The starting design was a 121-residue nanobody set against a bacterial acyl carrier protein, a small protein that holds growing fatty acid chains. Every structure and outcome described here comes from computation, and no affinity was measured.

Target sequence: MNDQMSLSNEIQTKVNDLFIKGFEIPSEKLTPTASLYEDLGLDSLDAVDMLVHLEETFKIKVDGERLMEVRTLQNVYDLVAEVARNAGSETVAQHAPALTANV

Starting nanobody, numbered sequentially along the chain and not by an antibody scheme: QVQLVESGGGSVQAGGSLRLSCAASGVTSGIRRMGWFRQAPGKQREFVAAISRIGGYTYYADSVKGRFTITRDNAKNTMYLQMDSLKPEDTAVYYCNARRRDSSGNPESYWGQGTQVTVSS

Predicted complex (target, then binder):
Amino acid sequence: MNDQMSLSNEIQTKVNDLFIKGFEIPSEKLTPTASLYEDLGLDSLDAVDMLVHLEETFKIKVDGERLMEVRTLQNVYDLVAEVARNAGSETVAQHAPALTANV
Amino acid sequence: QVQLVESGGGSVQAGGSLRLSCAASGVTSGIRRMGWFRQAPGKQREFVAAISRIGGYTYYADSVKGRFTITRDNAKNTMYLQMDSLKPEDTAVYYCNARRRDSSGNPESYWGQGTQVTVSS
């Protein structure tokens, strides 16, 4: 049971918890297709606040221009997953010894 | 149900300092963010600074970074904006803003009446 948790489920759980506790959005409003602005009632300053909390929660850095492309809750999940994969400590790029011969 | 009262505005020469206050009263328990916006005549209202209750994060517009400092006194339900190294471009009416959600999760936004800041060269 515990071994079946996926990275996607962990991300969704943490993001939803942020929206519930940080922005006091009822859990029943948190559907993947929910519009951040129209359905969840965020304004532009809330989006900046959300970015800061996401960066702290997931220990990632998100380009503000990428945040401007985010419109739905699913878009938030996808953004976090993409950035976390690129920033992960176990990336293939960290284990690529053939790129530089004996430097 | 939330009332916001700004104070501390006035006239000052360039290079001077002012400290704005915003006192919140009424149903203040659900306030999650407070901030300052400003509007010069004939211009759109622009963001100046904000402070988040959870985490205590502060946010500043680029035009004021390093010169303005936002703080909050939770015991007094009062937010402050320390404005240093003031420029004529900072002349505006400064508005206090608070965001909360009611018990049903509906967003509510409250605004003060504004306080005038005038910076002369």

The nanobody sat over an acidic patch, with its Arg33 and Arg99 forming salt bridges to the target's Asp43 and Asp46. To one side, the binder's Phe47, Tyr57 and Tyr59 lay along the target helix running from Leu45 to His53. To the other, the binder's Ile54 touched Gly22, and its Arg101 hydrogen-bonded to the backbone of Phe23 and Leu40. Each mutant was built on the working design, the best one so far, and compared with it.

The first mutant combined Arg33Tyr in CDR1 with Ile54Asn and Tyr59Phe in CDR2, and was predicted to lose affinity. It gave up the charge that paired with the target's Asp43 and Asp46, a greasy contact with Gly22, and the hydroxyl that suited Asp49. The complex could not be modelled reliably, and no single mutation could be blamed.

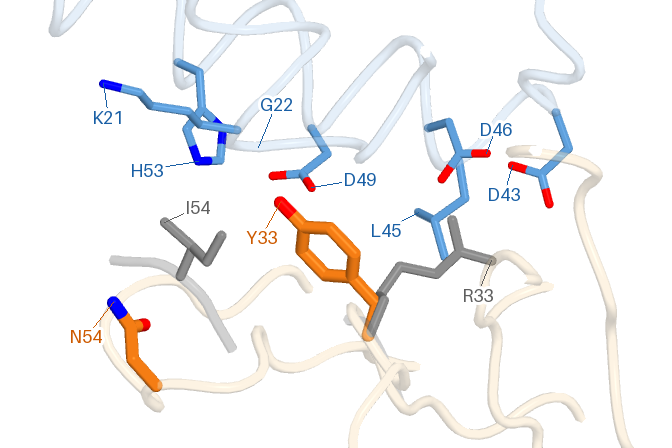
Arg33Tyr and Ile54Asn overlaid on the earlier pose near the target's Asp43, Asp46 and Gly22, with old side chains gray, new ones orange and target residues blue. The close-ups each come from a single predicted structure, whose polar contacts are dashed; only those that persist from model to model count as bonds in the text.

On its own, Ile54Tyr decreased the predicted affinity. Isoleucine had rested against the target's Gly22, but the larger tyrosine yielded no trustworthy pose, so the contacts could not explain the loss.

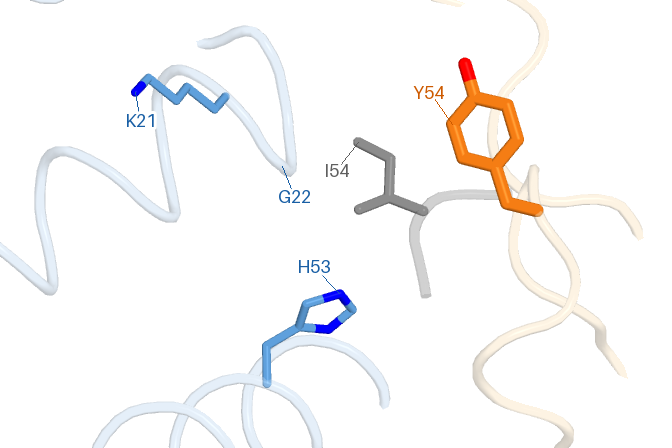
Ile54Tyr overlaid on the earlier pose, beside the target's Lys21, Gly22 and His53.

With Arg101Lys in CDR3, computed binding was reduced. Arginine had hydrogen-bonded to the target's backbone at Phe23 and Leu40 while lying against Glu24 and Ile25. The mutant's placement was uncertain, but lysine keeps the charge, which suggested that arginine's broad, forked tip mattered.

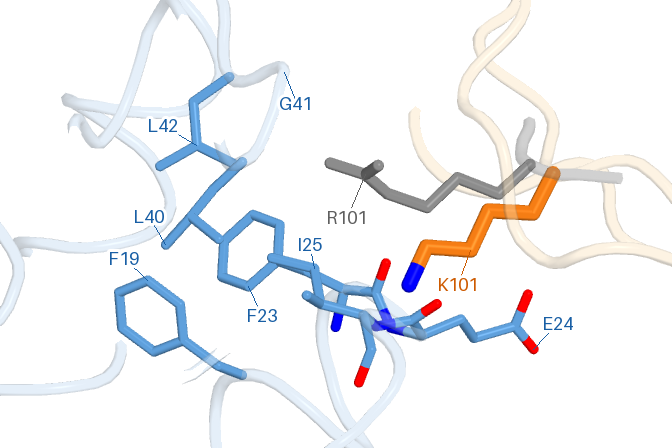
Arg101Lys overlaid on the earlier pose, near the target's Phe23, Glu24, Ile25 and Leu40.

Swapping in Tyr59Phe alone gave a weaker predicted binder. Tyrosine had covered the target's Val48, Asp49 and Val52 and hydrogen-bonded to Asp49. No dependable pose emerged, but since the mutation removes only a hydroxyl, that bond was probably worth having.

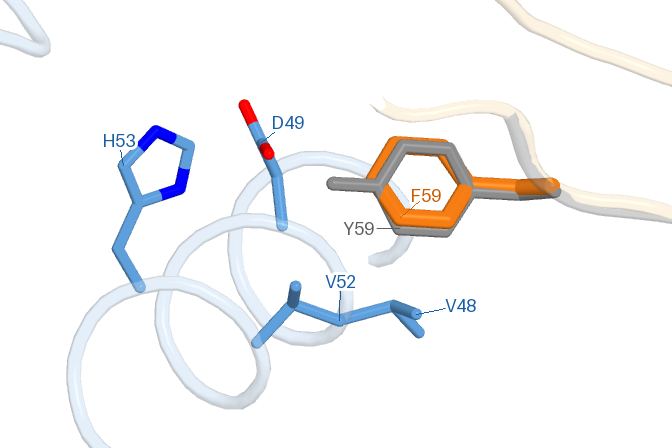
Tyr59Phe overlaid on the earlier pose, next to the target's Val48, Asp49 and Val52.

According to the prediction, the Ser52Phe mutant bound far better than the working design. This CDR2 serine had only grazed the target's Asp49 and His53, whereas phenylalanine lay against Leu45, Asp46 and Asp49. The ring seemed to fill unused space along the helix, and Phe52 joined the working design.

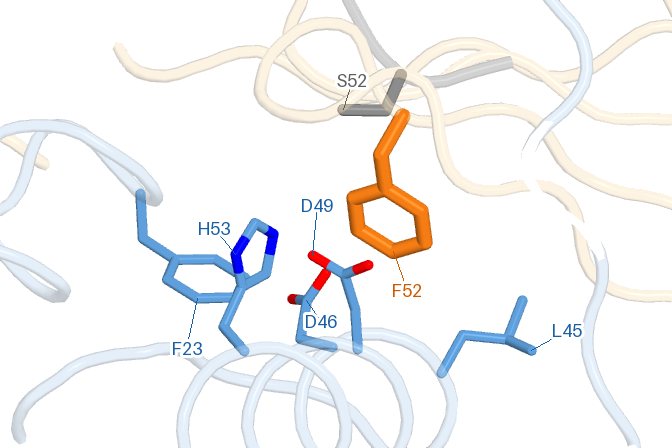
Ser52Phe with the target's Leu45, Asp46, Asp49 and His53.

At the same position, Phe52Lys brought a predicted loss in affinity. Lysine formed a salt bridge with the target's Asp49 and a hydrogen bond to the backbone of Gly22, but the ring's packing was gone. The binder also shifted, and its Tyr57 and Tyr59 lost touch with Val52 and Val48, respectively. Even among acidic neighbours, this spot apparently valued a ring over a charge.

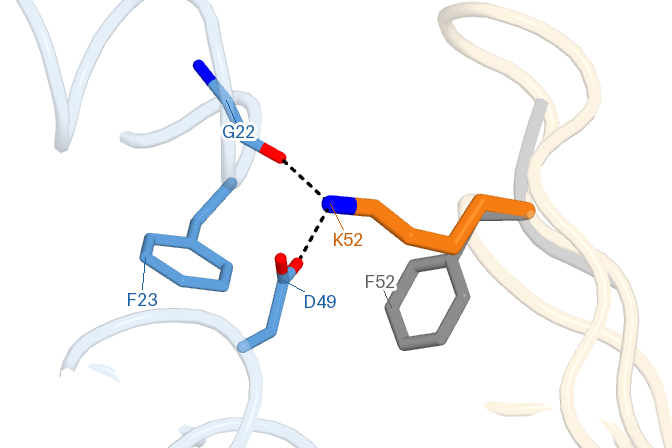
Phe52Lys near the target's Gly22, Phe23 and Asp49, with the old binder overlaid on the new pose.

Together, Arg53Lys and Gly56Ser in CDR2 and Arg99Pro in CDR3 sharply decreased the predicted affinity. Positions 53 and 56 had no lasting hold on the target before or after. Proline, however, lost Arg99's salt bridges to the target's Asp43 and Asp46 and its hydrogen bond to the Gly41 backbone. The pose moved, taking the binder's Phe52 off Leu45 and Asp46. Proline was the natural suspect, though it was not tested alone.

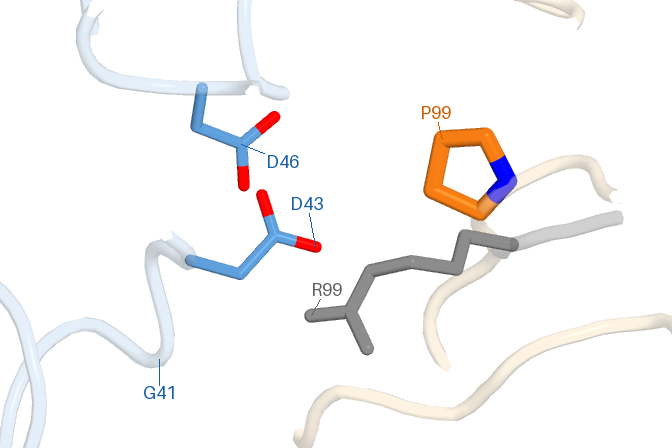
Arg99Pro beside the target's Gly41, Asp43 and Asp46.

With Arg33Tyr by itself, modelled binding was greatly reduced. Arginine had bridged the target's Asp43 and Asp46 while leaning on Leu45. Tyrosine offers bulk but no charge to answer those aspartates, and the mutant found no convincing placement.

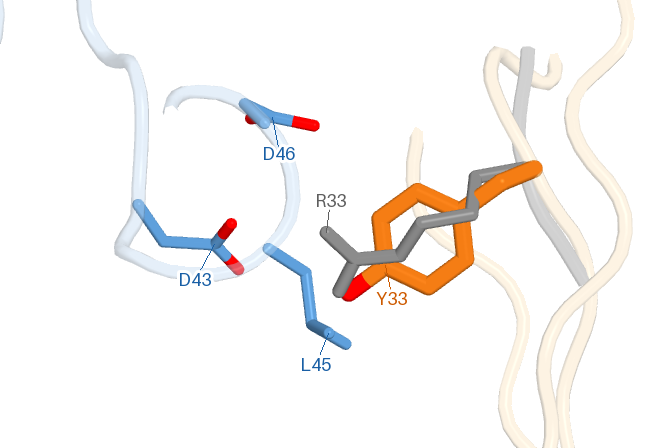
Arg33Tyr overlaid on the earlier pose, facing the target's Asp43, Leu45 and Asp46.

Putting in Arg33Thr made a much weaker predicted binder, again with an unresolved pose. Threonine is short and neutral. That small and large replacements both fared badly pointed to the lost salt bridges more than to crowding.

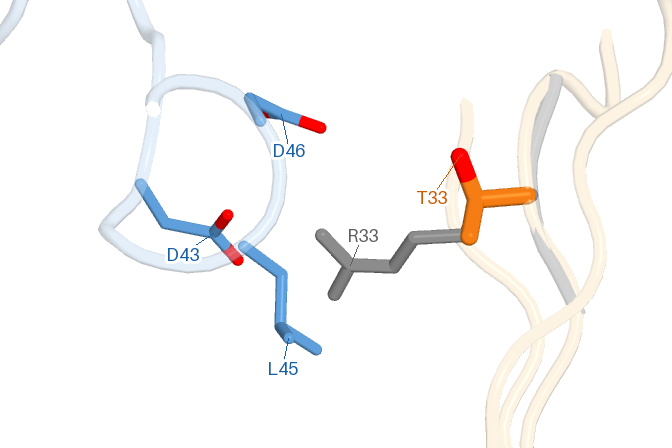
Arg33Thr overlaid on the earlier pose, with the target's Asp43, Leu45 and Asp46.

Arg101Lys, now on the design carrying Phe52, was predicted to bind far worse. Lysine kept the hydrogen bond to the target's Phe23 backbone but lost Leu40 and Ile25. The binder slid, its Arg33 trading Asp43 and Asp46 for Asp49 and its Phe47 leaving Leu45. Arginine's ability to span separate backbone groups may have held the whole pose in register.

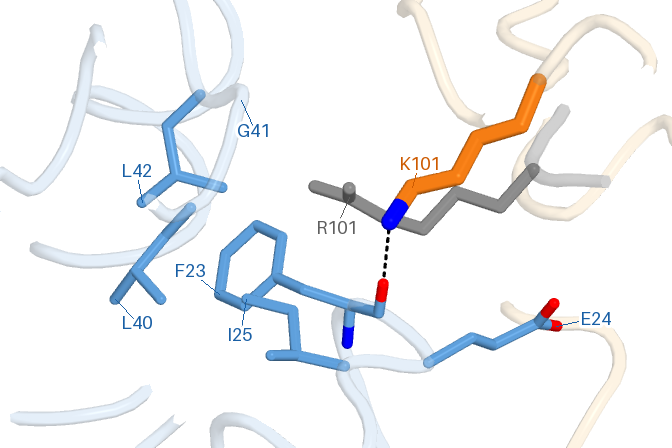
Arg101Lys among the target's Phe23, Glu24, Ile25 and Leu40.

After Arg33Glu, the binder showed a large loss in computed affinity. No reliable pose was available, but a negative charge in place of arginine would be expected to repel the target's Asp43 and Asp46.

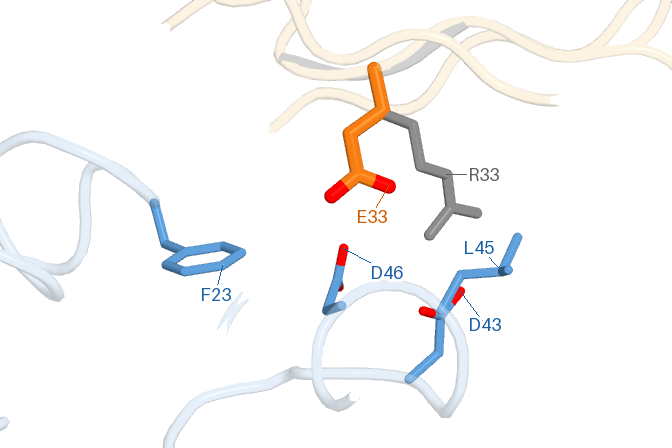
Arg33Glu overlaid on the earlier pose, near the target's Asp43, Leu45 and Asp46.

Next door in CDR1, Arg32Tyr increased the predicted affinity. Arginine had made a salt bridge to the target's Glu24 and a hydrogen bond to the Gly22 backbone. Tyrosine instead settled against Phe23 and Asp46, hydrogen-bonding to the latter. Other binder residues gained contacts too: Phe52 with Phe23, Tyr59 with Leu45, and Arg101 with Gly41. A ring with a polar tip seemed to suit this part-greasy, part-acidic spot, and Tyr32 was carried forward.

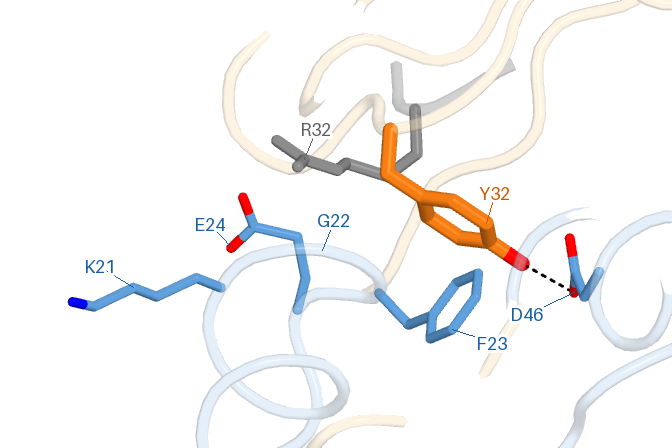
Arg32Tyr with the target's Gly22, Phe23, Glu24 and Asp46.

With Phe52Met, Tyr57Ile and Arg101Asp combined, predicted binding fell steeply. The mutations removed the CDR2 rings lying along the target helix and put an acid where arginine had donated hydrogen bonds to the target's backbone. Any of them could have hurt, and the pose was too uncertain to say which.

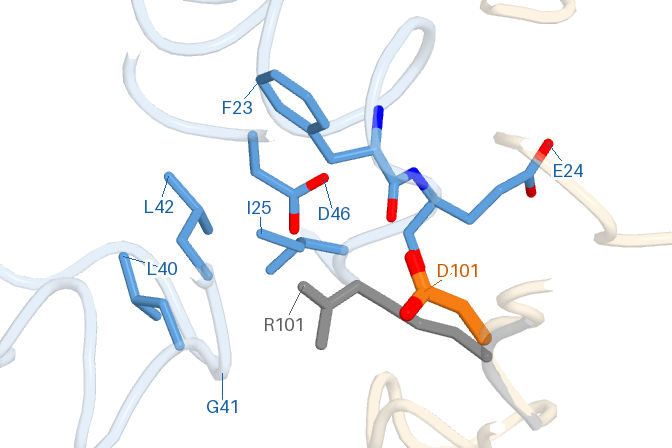
Arg101Asp overlaid on the earlier pose, near the target's Phe23, Glu24, Leu40 and Gly41.

Swapping in Tyr57Asn in CDR2 left predicted binding about level with the working design. Tyrosine's packing against the target's Val52 and His53 gave way to a hydrogen bond with Asp49, and the binder's Ile54 lost a backbone hydrogen bond to His53. The gains and losses may have cancelled. Tyr57 stayed.

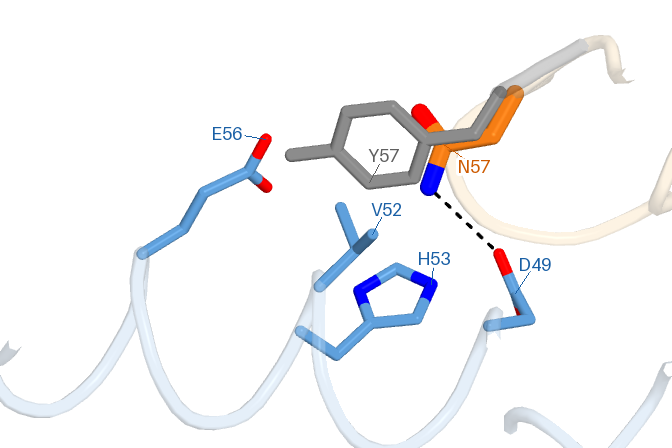
Tyr57Asn beside the target's Asp49, Val52 and His53.

The Arg99Lys mutant was predicted to bind much like the working design. Lysine kept the salt bridge to the target's Asp43 while letting go of Asp46 and the Gly41 backbone. A positive charge near Asp43 seemed to be enough here, in contrast to position 101. The working design remained as it was.

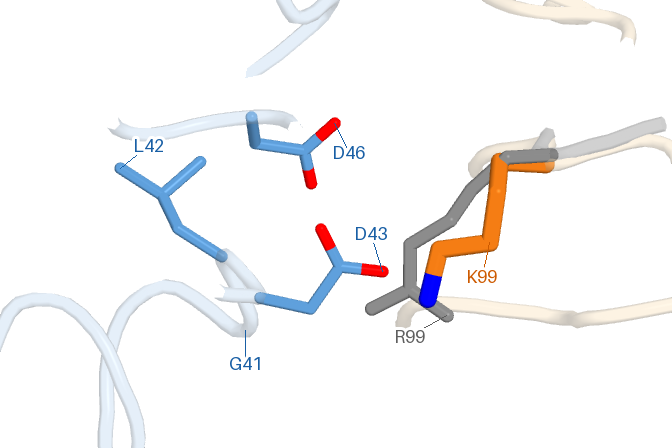
Arg99Lys with the target's Gly41, Asp43 and Asp46.

After Tyr59Arg, Arg99Tyr and Ser104Thr, the binder showed a large predicted loss in affinity. Of Tyr59's contacts with the target's Leu45, Val48, Asp49 and Val52, arginine retained only Val48. Tyr99 merely brushed Asp43, without a salt bridge, while CDR3 position 104 remained at the fringe near Pro26 and Lys29. The binder's Tyr57 picked up Glu56, but its Phe52 lost Phe23. The changes at 59 and 99 were both plausible causes.

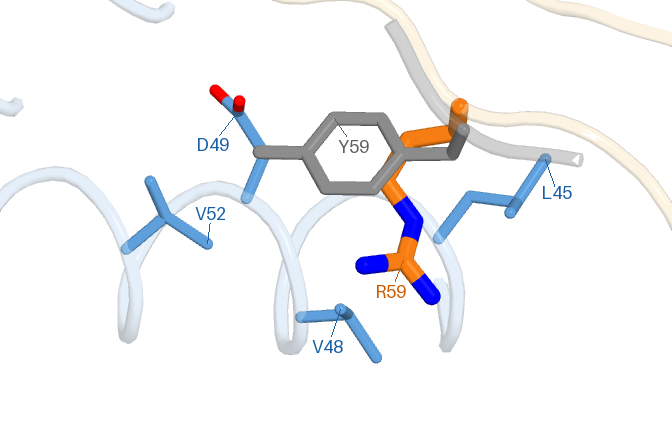
Tyr59Arg alongside the target's Leu45, Val48, Asp49 and Val52.

Combining Ile54Tyr, Arg99Lys and Ser103Pro increased the predicted affinity, and all three were kept. Tyr54 extended isoleucine's contact with the target's Gly22 across Leu18, Lys21 and His53, preserving the backbone hydrogen bond to His53. Lys99 held Asp43 as it had when tried alone, and CDR3 position 103 only skimmed Pro26 before and after. The tyrosine's wider footprint was a tempting explanation, but it was not isolated here, and the same mutation had lowered predicted affinity in the starting design. Its value may have depended on the other changes, such as Tyr32 and Phe52.

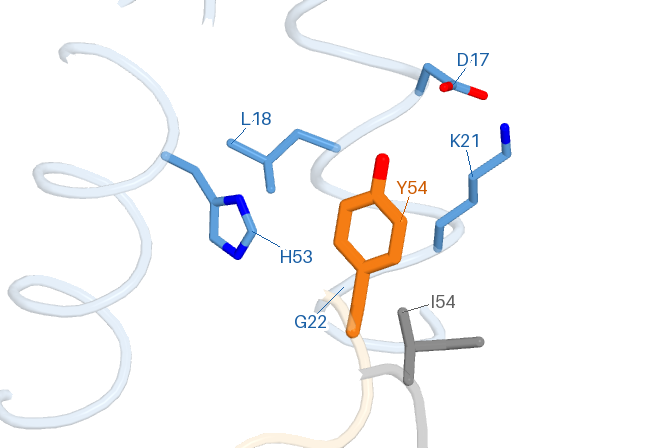
Ile54Tyr among the target's Leu18, Lys21, Gly22 and His53.

That mutant was the best overall, carrying Arg32Tyr, Ser52Phe, Ile54Tyr, Arg99Lys and Ser103Pro. Its interface was modelled with confidence, and it was predicted to bind far better than the starting design.

Final sequence: QVQLVESGGGSVQAGGSLRLSCAASGVTSGIYRMGWFRQAPGKQREFVAAIFRYGGYTYYADSVKGRFTITRDNAKNTMYLQMDSLKPEDTAVYYCNAKRRDPSGNPESYWGQGTQVTVSS

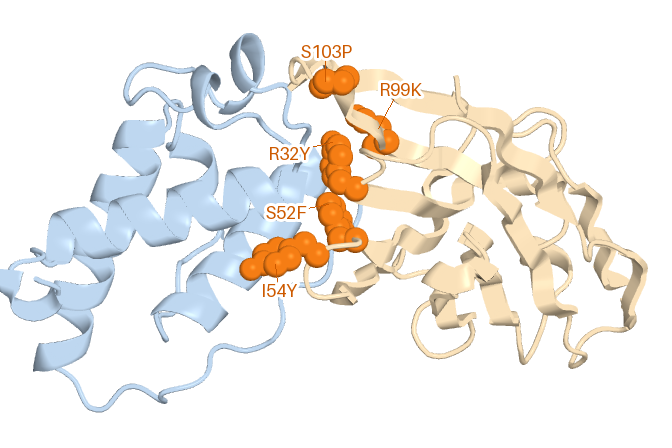
The final complex, with the target pale blue, the binder pale orange and side chains that differ from the start as orange spheres.

For this target, the predictions favored positive charge aimed at Asp43 and Asp46, with aromatic rings on the surface nearby. On the binder, that meant arginine at 33, arginine or lysine at 99, and specifically arginine at 101 to grip the target's backbone around Phe23, Leu40 and Gly41. The preferred rings were Phe52 over the target's Phe23 and Leu45, with Tyr32 and Tyr59 offering hydroxyls to Asp46 and Asp49, respectively. The binder's Tyr54 featured in an improvement only alongside other mutations, while position 57 accepted either tyrosine or asparagine.

The predictions argued against neutral or acidic replacements for Arg33, lysine at 52 or 101, and removing the hydroxyl from Tyr59. Mutants lacking a positive charge at 99 also fared poorly, though each carried other changes. Acidic as the site is, more positive charge was not always favored: at binder positions 32 and 52, a ring gave better predicted binding than a side chain making a salt bridge.